# Side-chain changes in a nanobody against a Micrococcales sensor histidine kinase

Target, a sensor histidine kinase from Micrococcales (possibly a single domain): MPALIETMRLSGLEVSLLETGAPRRPLPPGGELAAYRIVQEALTNTLRHGGPQASAFLTLAWTGRGLDVQADDDGRGADADPGTRGSGQGLRGVAERVALFGGTLETGPRVGAGYRVSAHLPYSAV

Starting nanobody (VHH): QVQLQESGGGLVQPGGSLRLSCAASGRSISRDPVSWFRQAPGKEREFVAVAIFRIGSTFYADSVQGRFTVSRDDAKNTVYLQMNSLKPEDTAVYYCAISESGDINTGYDYWGQGTQVTVSS

Structure prediction before any mutation:
Amino acid sequence: MPALIETMRLSGLEVSLLETGAPRRPLPPGGELAAYRIVQEALTNTLRHGGPQASAFLTLAWTGRGLDVQADDDGRGADADPGTRGSGQGLRGVAERVALFGGTLETGPRVGAGYRVSAHLPYSAV
Amino acid sequence: QVQLQESGGGLVQPGGSLRLSCAASGRSISRDPVSWFRQAPGKEREFVAVAIFRIGSTFYADSVQGRFTVSRDDAKNTVYLQMNSLKPEDTAVYYCAISESGDINTGYDYWGQGTQVTVSS
């Protein structure tokens, strides 16, 4: 994860990062890769649609229920119509895997401006 | 020179409310992440809430979600933490911080001196 964040920053994306809490149990097999793919797709889409001065806020929160992933951007590329295309298609396969883990993955416009990718990845059942 | 000053702490009964203020000078609260942390005696500092007003995003620790709200007054360059339904577990010194680097709670943040919140019957 740290290398991914640095790569995005070197490509011109302003990323604010909060990681809080600690894992209480493992994620299901493939859960960490799913988290990585969610972040990668969200930040890549922010960079593509937001241009060289785009900003994103990424949170990785370990709770009692699992890992919560959220990526908000400021919409500064502003031709990113919530109803058009892009990140929804790139995350469809990840969404299916997340649902198999009992988790959720949602994307959509934020109140005001910008886009949110939000996921919950529950810990392994046992 | 960047300075942060918290105020509004005090003694309150369980179930009560307080509003903390973080007045900033030397740096705008409008662009960089503005965070609240707290530290109870004998414990490590823990994250409470963050706002990035330029993006319009907030995030709250699970333990305060639904009870605490971050807001601002741009004209006063001041961030607020509204704390409702307070519990004894919320007793701590509360600090505000502005993150210069974008990595919140890294050591590149500017910190205030803290304000004591005590929740006791």

The site lay mainly on the target's strands, where Leu18 and Phe57 offered a hydrophobic surface bordered by polar and charged residues. The binder's CDR2 covered target Phe57 and reached Asp72, Asp74 and Arg110, while its CDR3 paired backbone to backbone with target Leu17. Numbering is sequential along each chain and follows no antibody scheme.

All structures were modeled, and all binding outcomes were predicted from them rather than measured. Each variant was built from the best binder so far, called the parent sequence.

## 1. Positions 52 and 59

With tryptophan in place of Ile52 and leucine in place of Phe59, the variant's predicted binding fell below that of the parent sequence. Binder Trp52 kept its contact with target Phe57 and added Glu14 and Ser16. Binder Leu59 still touched target Leu18 and Thr59 but no longer reached Phe57 or Ala61. Losing the ring may have cost more than the tryptophan supplied, though the changes were not separated.

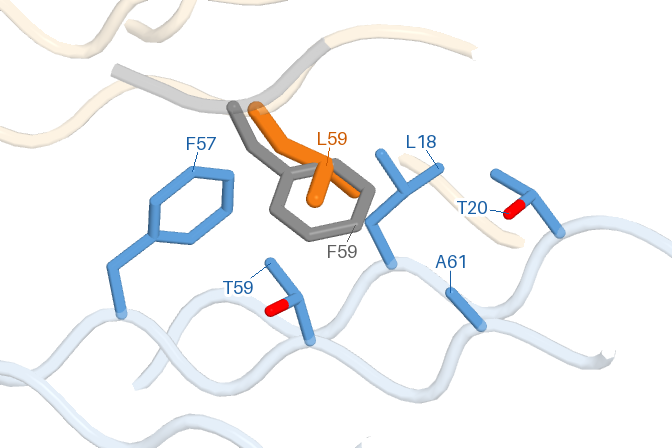
Leucine in place of binder Phe59 near target Leu18, Phe57 and Thr59, with the old side chain gray, the new one orange and target residues blue. The close-ups each come from a single predicted structure, whose polar contacts are dashed; the text follows the consensus of the predictions, so the two can differ.

## 2. Positions 52 and 55

With tyrosine in place of Ile52 and glutamate in place of Ile55, recognition of the target was predicted to deteriorate sharply. No reliable binding arrangement emerged. Binder Ile55 had rested against target Ser55, Ala56, Phe57, Asp73 and Asp74, so a carboxylate there would plausibly be both partly buried and repelled by the aspartates. The bulkier tyrosine may also have contributed.

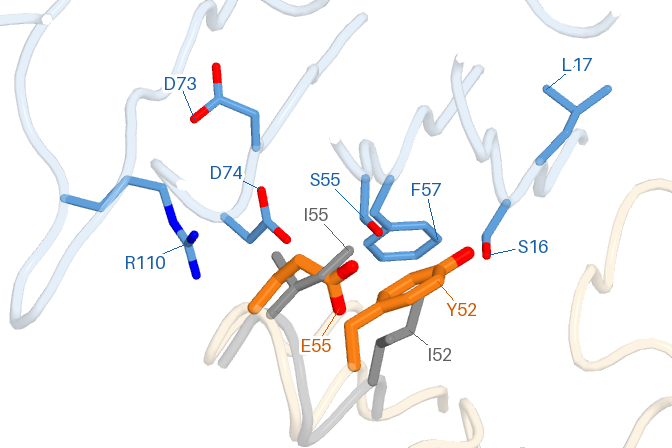
Tyrosine and glutamate in place of binder Ile52 and Ile55, overlaid on the parent pose near target Phe57, Asp73 and Asp74.

## 3. Positions 56 and 102

Alanine in place of Gly56 and lysine in place of Gly102 reduced predicted binding. Both positions kept their backbone hydrogen bonds, to target Arg110 and Leu17 respectively. Binder Lys102 now lay against target Arg9, a possibly unfavorable pairing of positive side chains. Despite some new contacts elsewhere, binder Ser57 also lost its hydrogen bond to target Arg110.

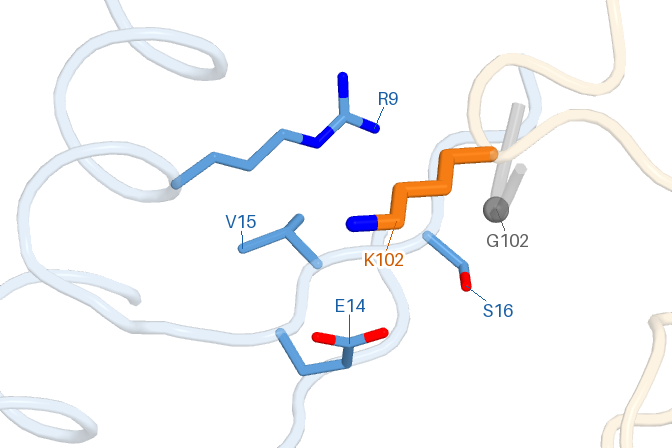
Lysine in place of binder Gly102, with target Arg9, Glu14, Val15 and Ser16.

## 4. Position 57

The variant with aspartate in place of Ser57 greatly underperformed the parent sequence in modeled binding. Binder Ser57 had touched target Phe57 and hydrogen-bonded to both Asp72 and Arg110, whereas the variant could not be placed with confidence. A hydroxyl can donate and accept hydrogen bonds, which suits a spot between opposite charges. Aspartate might attract the arginine, but repulsion from target Asp72 probably prevailed.

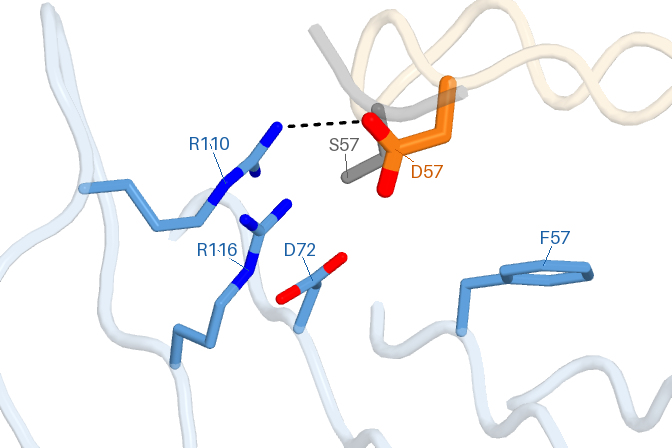
Aspartate in place of binder Ser57, with target Phe57, Asp72 and Arg110.

## 5. Positions 55 and 59

With methionine in place of Ile55 and tyrosine in place of Phe59, recognition was expected to worsen greatly. Binder Met55 kept all the isoleucine's partners and added target Asp72, while binder Tyr59 touched the same residues as the phenylalanine had. The contacts did not explain the loss, and the starting design remained the parent sequence.

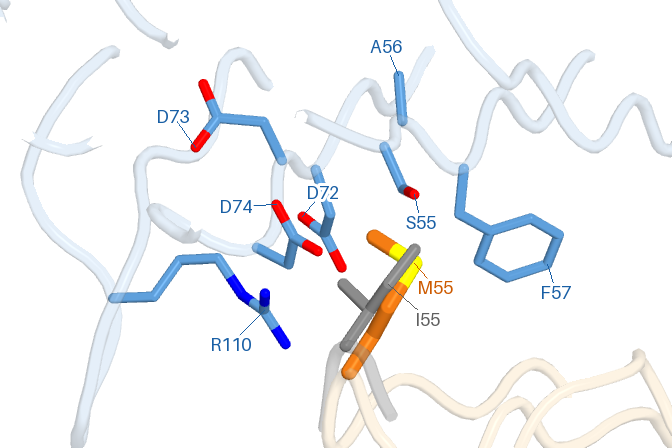
Methionine in place of binder Ile55, with target Phe57, Asp72, Asp73 and Asp74.

## 6. Position 54

Lysine in place of Arg54 improved predicted binding. Binder Arg54 had formed a salt bridge with target Glu14 but sat close to the like charge of target Arg76. The lysine kept the hydrogen bond to target Ser55, added one to the backbone of target Gln53, and formed its salt bridge with target Asp74 instead.

The same positive charge thus appeared better placed, enough to outweigh binder Asp32 nearing target Glu14 and binder Phe59 losing touch with target Ala61. This variant became the parent sequence.

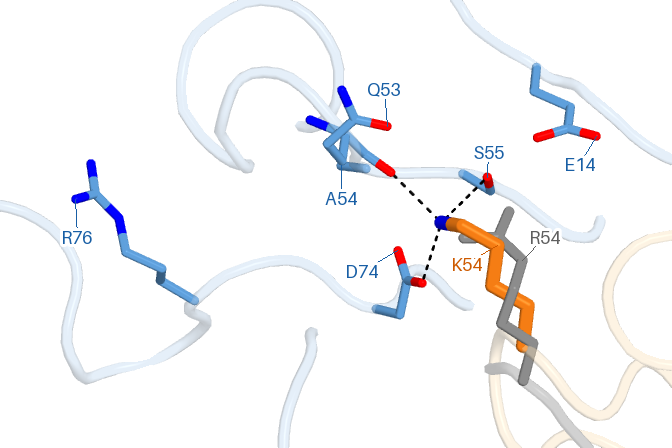
Lysine in place of binder Arg54, with target Glu14, Gln53, Ser55, Asp74 and Arg76.

## 7. Positions 52 and 55

The variant with asparagine in place of Ile52 and valine in place of Ile55 trailed the parent sequence in predicted binding. Binder Asn52 stayed against target Phe57 and gained a hydrogen bond to target Ser16, while the shorter Val55 no longer reached target Asp74. Binder Ser57 lost its bond to target Arg110, and binder Phe59 lost contact with target Phe57. These losses may have outweighed the new bond and some added packing nearby.

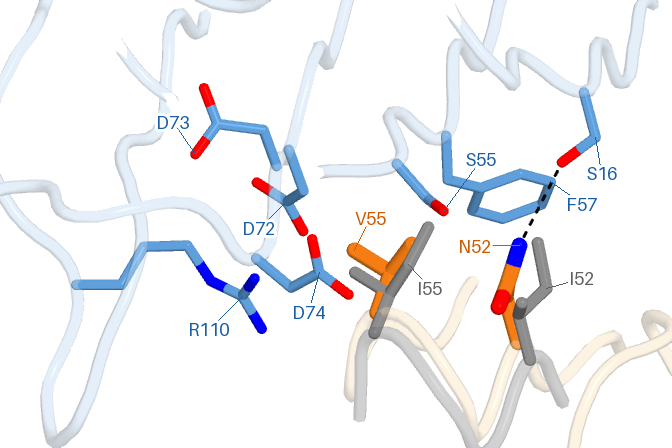
Asparagine and valine in place of binder Ile52 and Ile55, with target Ser16, Phe57 and Asp74.

## 8. Position 55

With glutamine in place of Ile55, recognition was predicted to decline steeply, and the model found no dependable pose. The isoleucine had fitted against target Ser55 through Phe57 and Asp72 through Asp74. Because glutamine is neutral, this single change suggested that the spot needed a compact nonpolar side chain despite its acidic border.

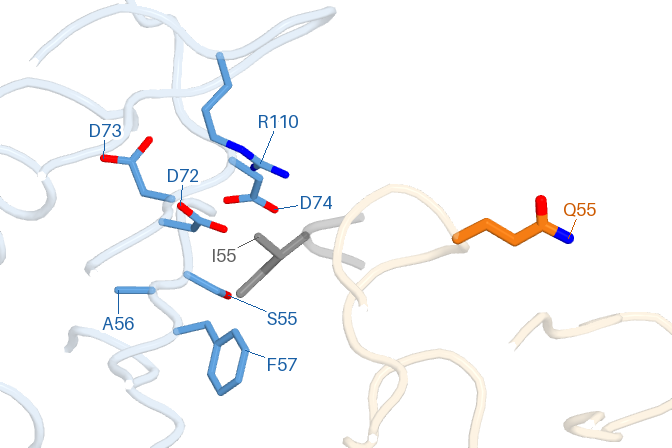
Glutamine in place of binder Ile55, overlaid on the parent pose near target Ala56, Phe57 and Asp73.

## 9. Positions 59 and 102

Leucine in place of both Phe59 and Gly102 lowered computed binding. Binder Leu102 kept the backbone pairing with target Leu17 and added contacts with Arg9, Glu14, Val15 and Ser16. Binder Leu59, however, lost target Leu18 and Phe57, retaining only Thr59, and binder Ser57 lost its bond to target Arg110. As in variant 1, added contacts elsewhere seemed unable to make up for the missing aromatic ring.

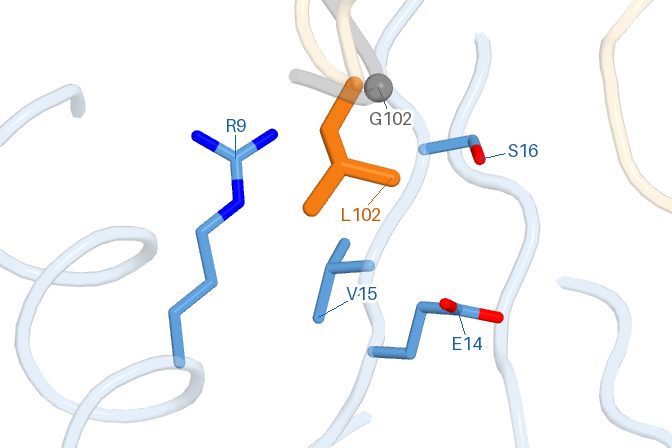
Leucine in place of binder Gly102, with target Arg9, Glu14, Val15 and Ser16.

## 10. Positions 55 and 104

The variant with glutamate in place of Ile55 and valine in place of Ile104 fell far short of the parent sequence in predicted binding. Its position on the target was uncertain. Glutamate again brought negative charge toward the target's aspartates, and valine shortened a side chain that had touched target Leu17, Leu18 and Phe57. Either change could have hurt.

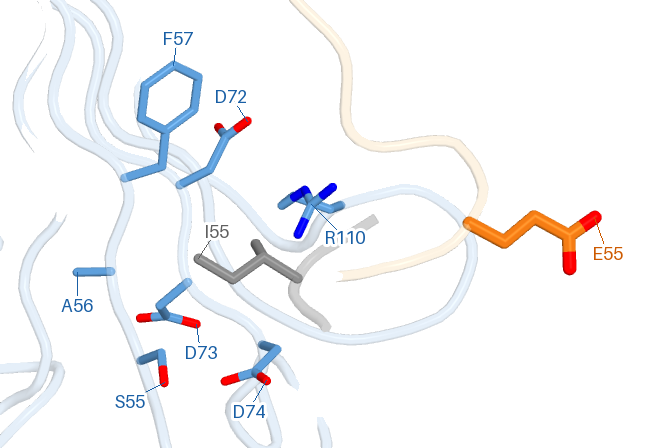
Glutamate in place of binder Ile55, overlaid on the parent pose near target Asp72, Asp73 and Asp74.

## 11. Positions 54 and 105

With valine in place of Lys54 and tyrosine in place of Asn105, recognition was expected to deteriorate severely, and no convincing complex emerged. Valine could not reproduce the lysine's side-chain bonding around target Gln53, Ser55 and Asp74. Binder Asn105 had touched target Leu18 and hydrogen-bonded to the backbone of Glu19, where a large ring may have fitted poorly. The two effects could not be told apart.

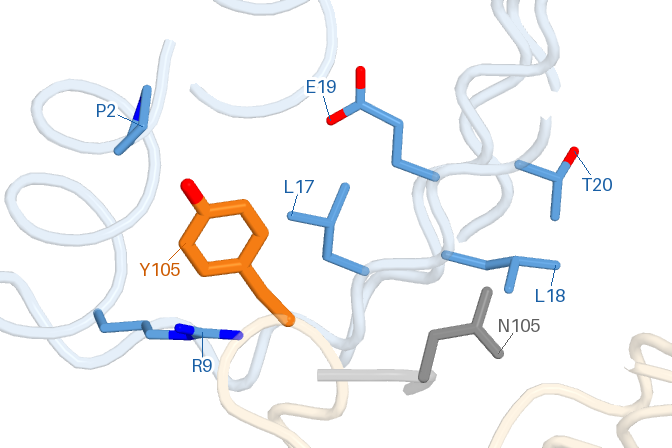
Tyrosine in place of binder Asn105, overlaid on the parent pose near target Leu18, Glu19 and Thr20.

## 12. Position 55

Arginine in place of Ile55 greatly reduced predicted binding and left the binder without a trustworthy pose. Positive charge might have seemed a match for target Asp72, Asp73 and Asp74, but the isoleucine had met them through close packing. A long, strongly hydrated side chain probably could not fill that space in the same way.

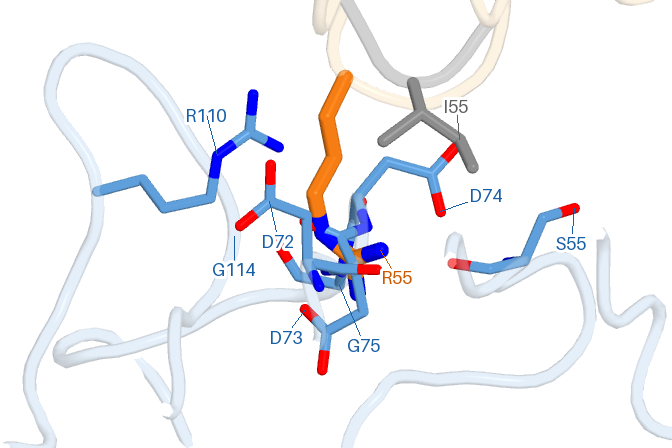
Arginine in place of binder Ile55, overlaid on the parent pose near target Asp72, Asp74 and Arg110.

## 13. Positions 55 and 104

The variant with valine in place of Ile55 and leucine in place of Ile104 outperformed the parent sequence in modeled binding. Binder Val55 kept the backbone bond to target Arg110 but gave up contact with Phe57 and Asp74. Binder Leu104 retained target Leu17, Leu18 and Phe57 and also reached Ser16, perhaps because leucine branches farther from the backbone. Binder Asp32 was also no longer close to the like charge of target Glu14. Both changes were carried forward.

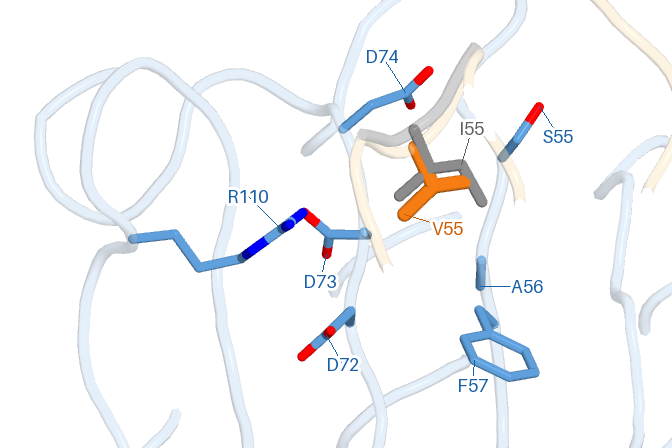
Valine in place of binder Ile55, with target Ala56, Phe57, Asp74 and Arg110.

## 14. Positions 30 and 52

With asparagine in place of both Ser30 and Ile52, recognition was predicted to improve. Binder position 30, in CDR1, made no lasting target contact before or after. Binder Asn52 added a hydrogen bond to target Ser16 while staying against target Phe57, which binder Val50 and Val55 now touched too.

The new bond was a plausible contributor, although Asn52 was never tested alone and had made the same bond in variant 7. Its value may have depended on the surrounding residues. This variant became the parent sequence.

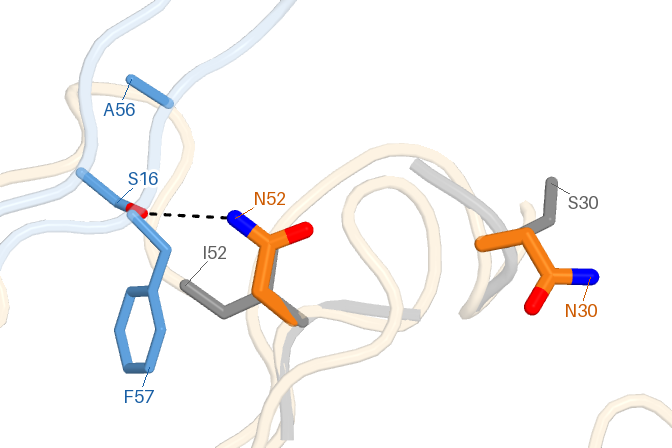
Asparagine in place of binder Ser30 and Ile52, with target Ser16, Ala56 and Phe57.

## 15. Position 104

Isoleucine in place of Leu104 sharply weakened predicted binding. The backbone pairing with target Leu17 survived, but the side chain lost target Ser16 and Phe57. Binder Phe59 also came away from target Phe57, and binder Ser57 lost its bond to target Arg110. This reversal isolated the importance of Leu104 in this parent sequence. Since the two residues are isomers, shape was the likely cause.

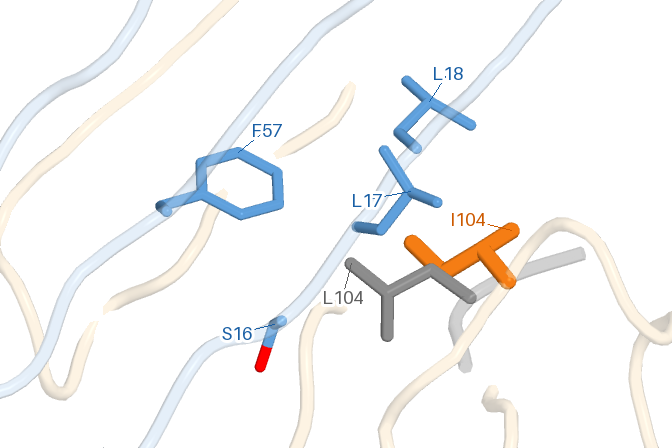
Isoleucine in place of binder Leu104, with target Ser16, Leu17, Leu18 and Phe57.

## 16. Positions 104 and 105

The variant with asparagine in place of Leu104 and lysine in place of Asn105 was predicted to bind far less well than the parent sequence. Binder Asn104 gained a hydrogen bond to the backbone of target Glu19, but binder Lys105 lost one. Position 104 no longer packed against target Ser16, Leu17 or Phe57, and binder Lys54 lost its bonds to target Gln53 and Asp74. A polar contact seemed a poor substitute for the leucine's hydrophobic fit.

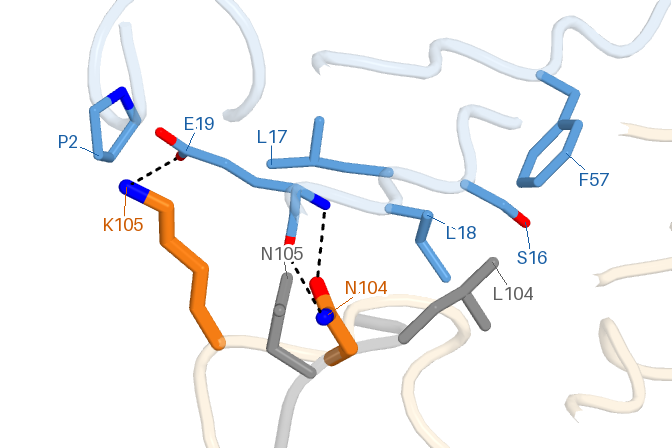
Asparagine and lysine in place of binder Leu104 and Asn105, with target Leu17, Leu18, Glu19 and Phe57.

## The final design and what the predictions favor

The best design was variant 14: QVQLQESGGGLVQPGGSLRLSCAASGRSINRDPVSWFRQAPGKEREFVAVANFKVGSTFYADSVQGRFTVSRDDAKNTVYLQMNSLKPEDTAVYYCAISESGDLNTGYDYWGQGTQVTVSS

It differed from the start at Asn30, Asn52, Lys54, Val55 and Leu104. Its predicted binding was far better, and its interface was modeled with confidence.

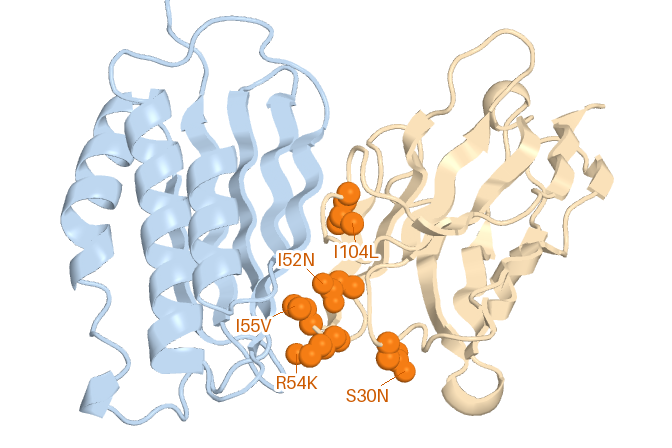
The whole final complex, with the target pale blue, the binder pale orange and side chains that differ from the start as orange spheres.

The predictions favor a binder that covers target Leu18 and Phe57 with closely fitting hydrophobic groups: leucine at binder position 104 and probably phenylalanine at 59, supported by binder Phe47 and Val50. Binder position 55 appears to need a compact, branched, nonpolar side chain, either isoleucine or valine.

Around that core, they favor binder Lys54 paired with target Asp74, and binder Ser57 bridging target Asp72 and Arg110. Alongside Leu104, binder Asn52 can usefully face target Ser16. The favored interface also keeps backbone bonds from binder positions 55 and 56 to target Arg110 and from 102 and 104 to target Leu17, plus a bond from binder Asn105 to the backbone of target Glu19.

The clearest binder changes to avoid are long polar or charged residues at 55, aspartate at 57 and a return to isoleucine at 104. Replacing Phe59 or Asn105, enlarging Gly56 or Gly102, and putting an aromatic ring at 52 were also disfavored, though only in combination with other changes. Extra contacts alone did not ensure better predicted binding.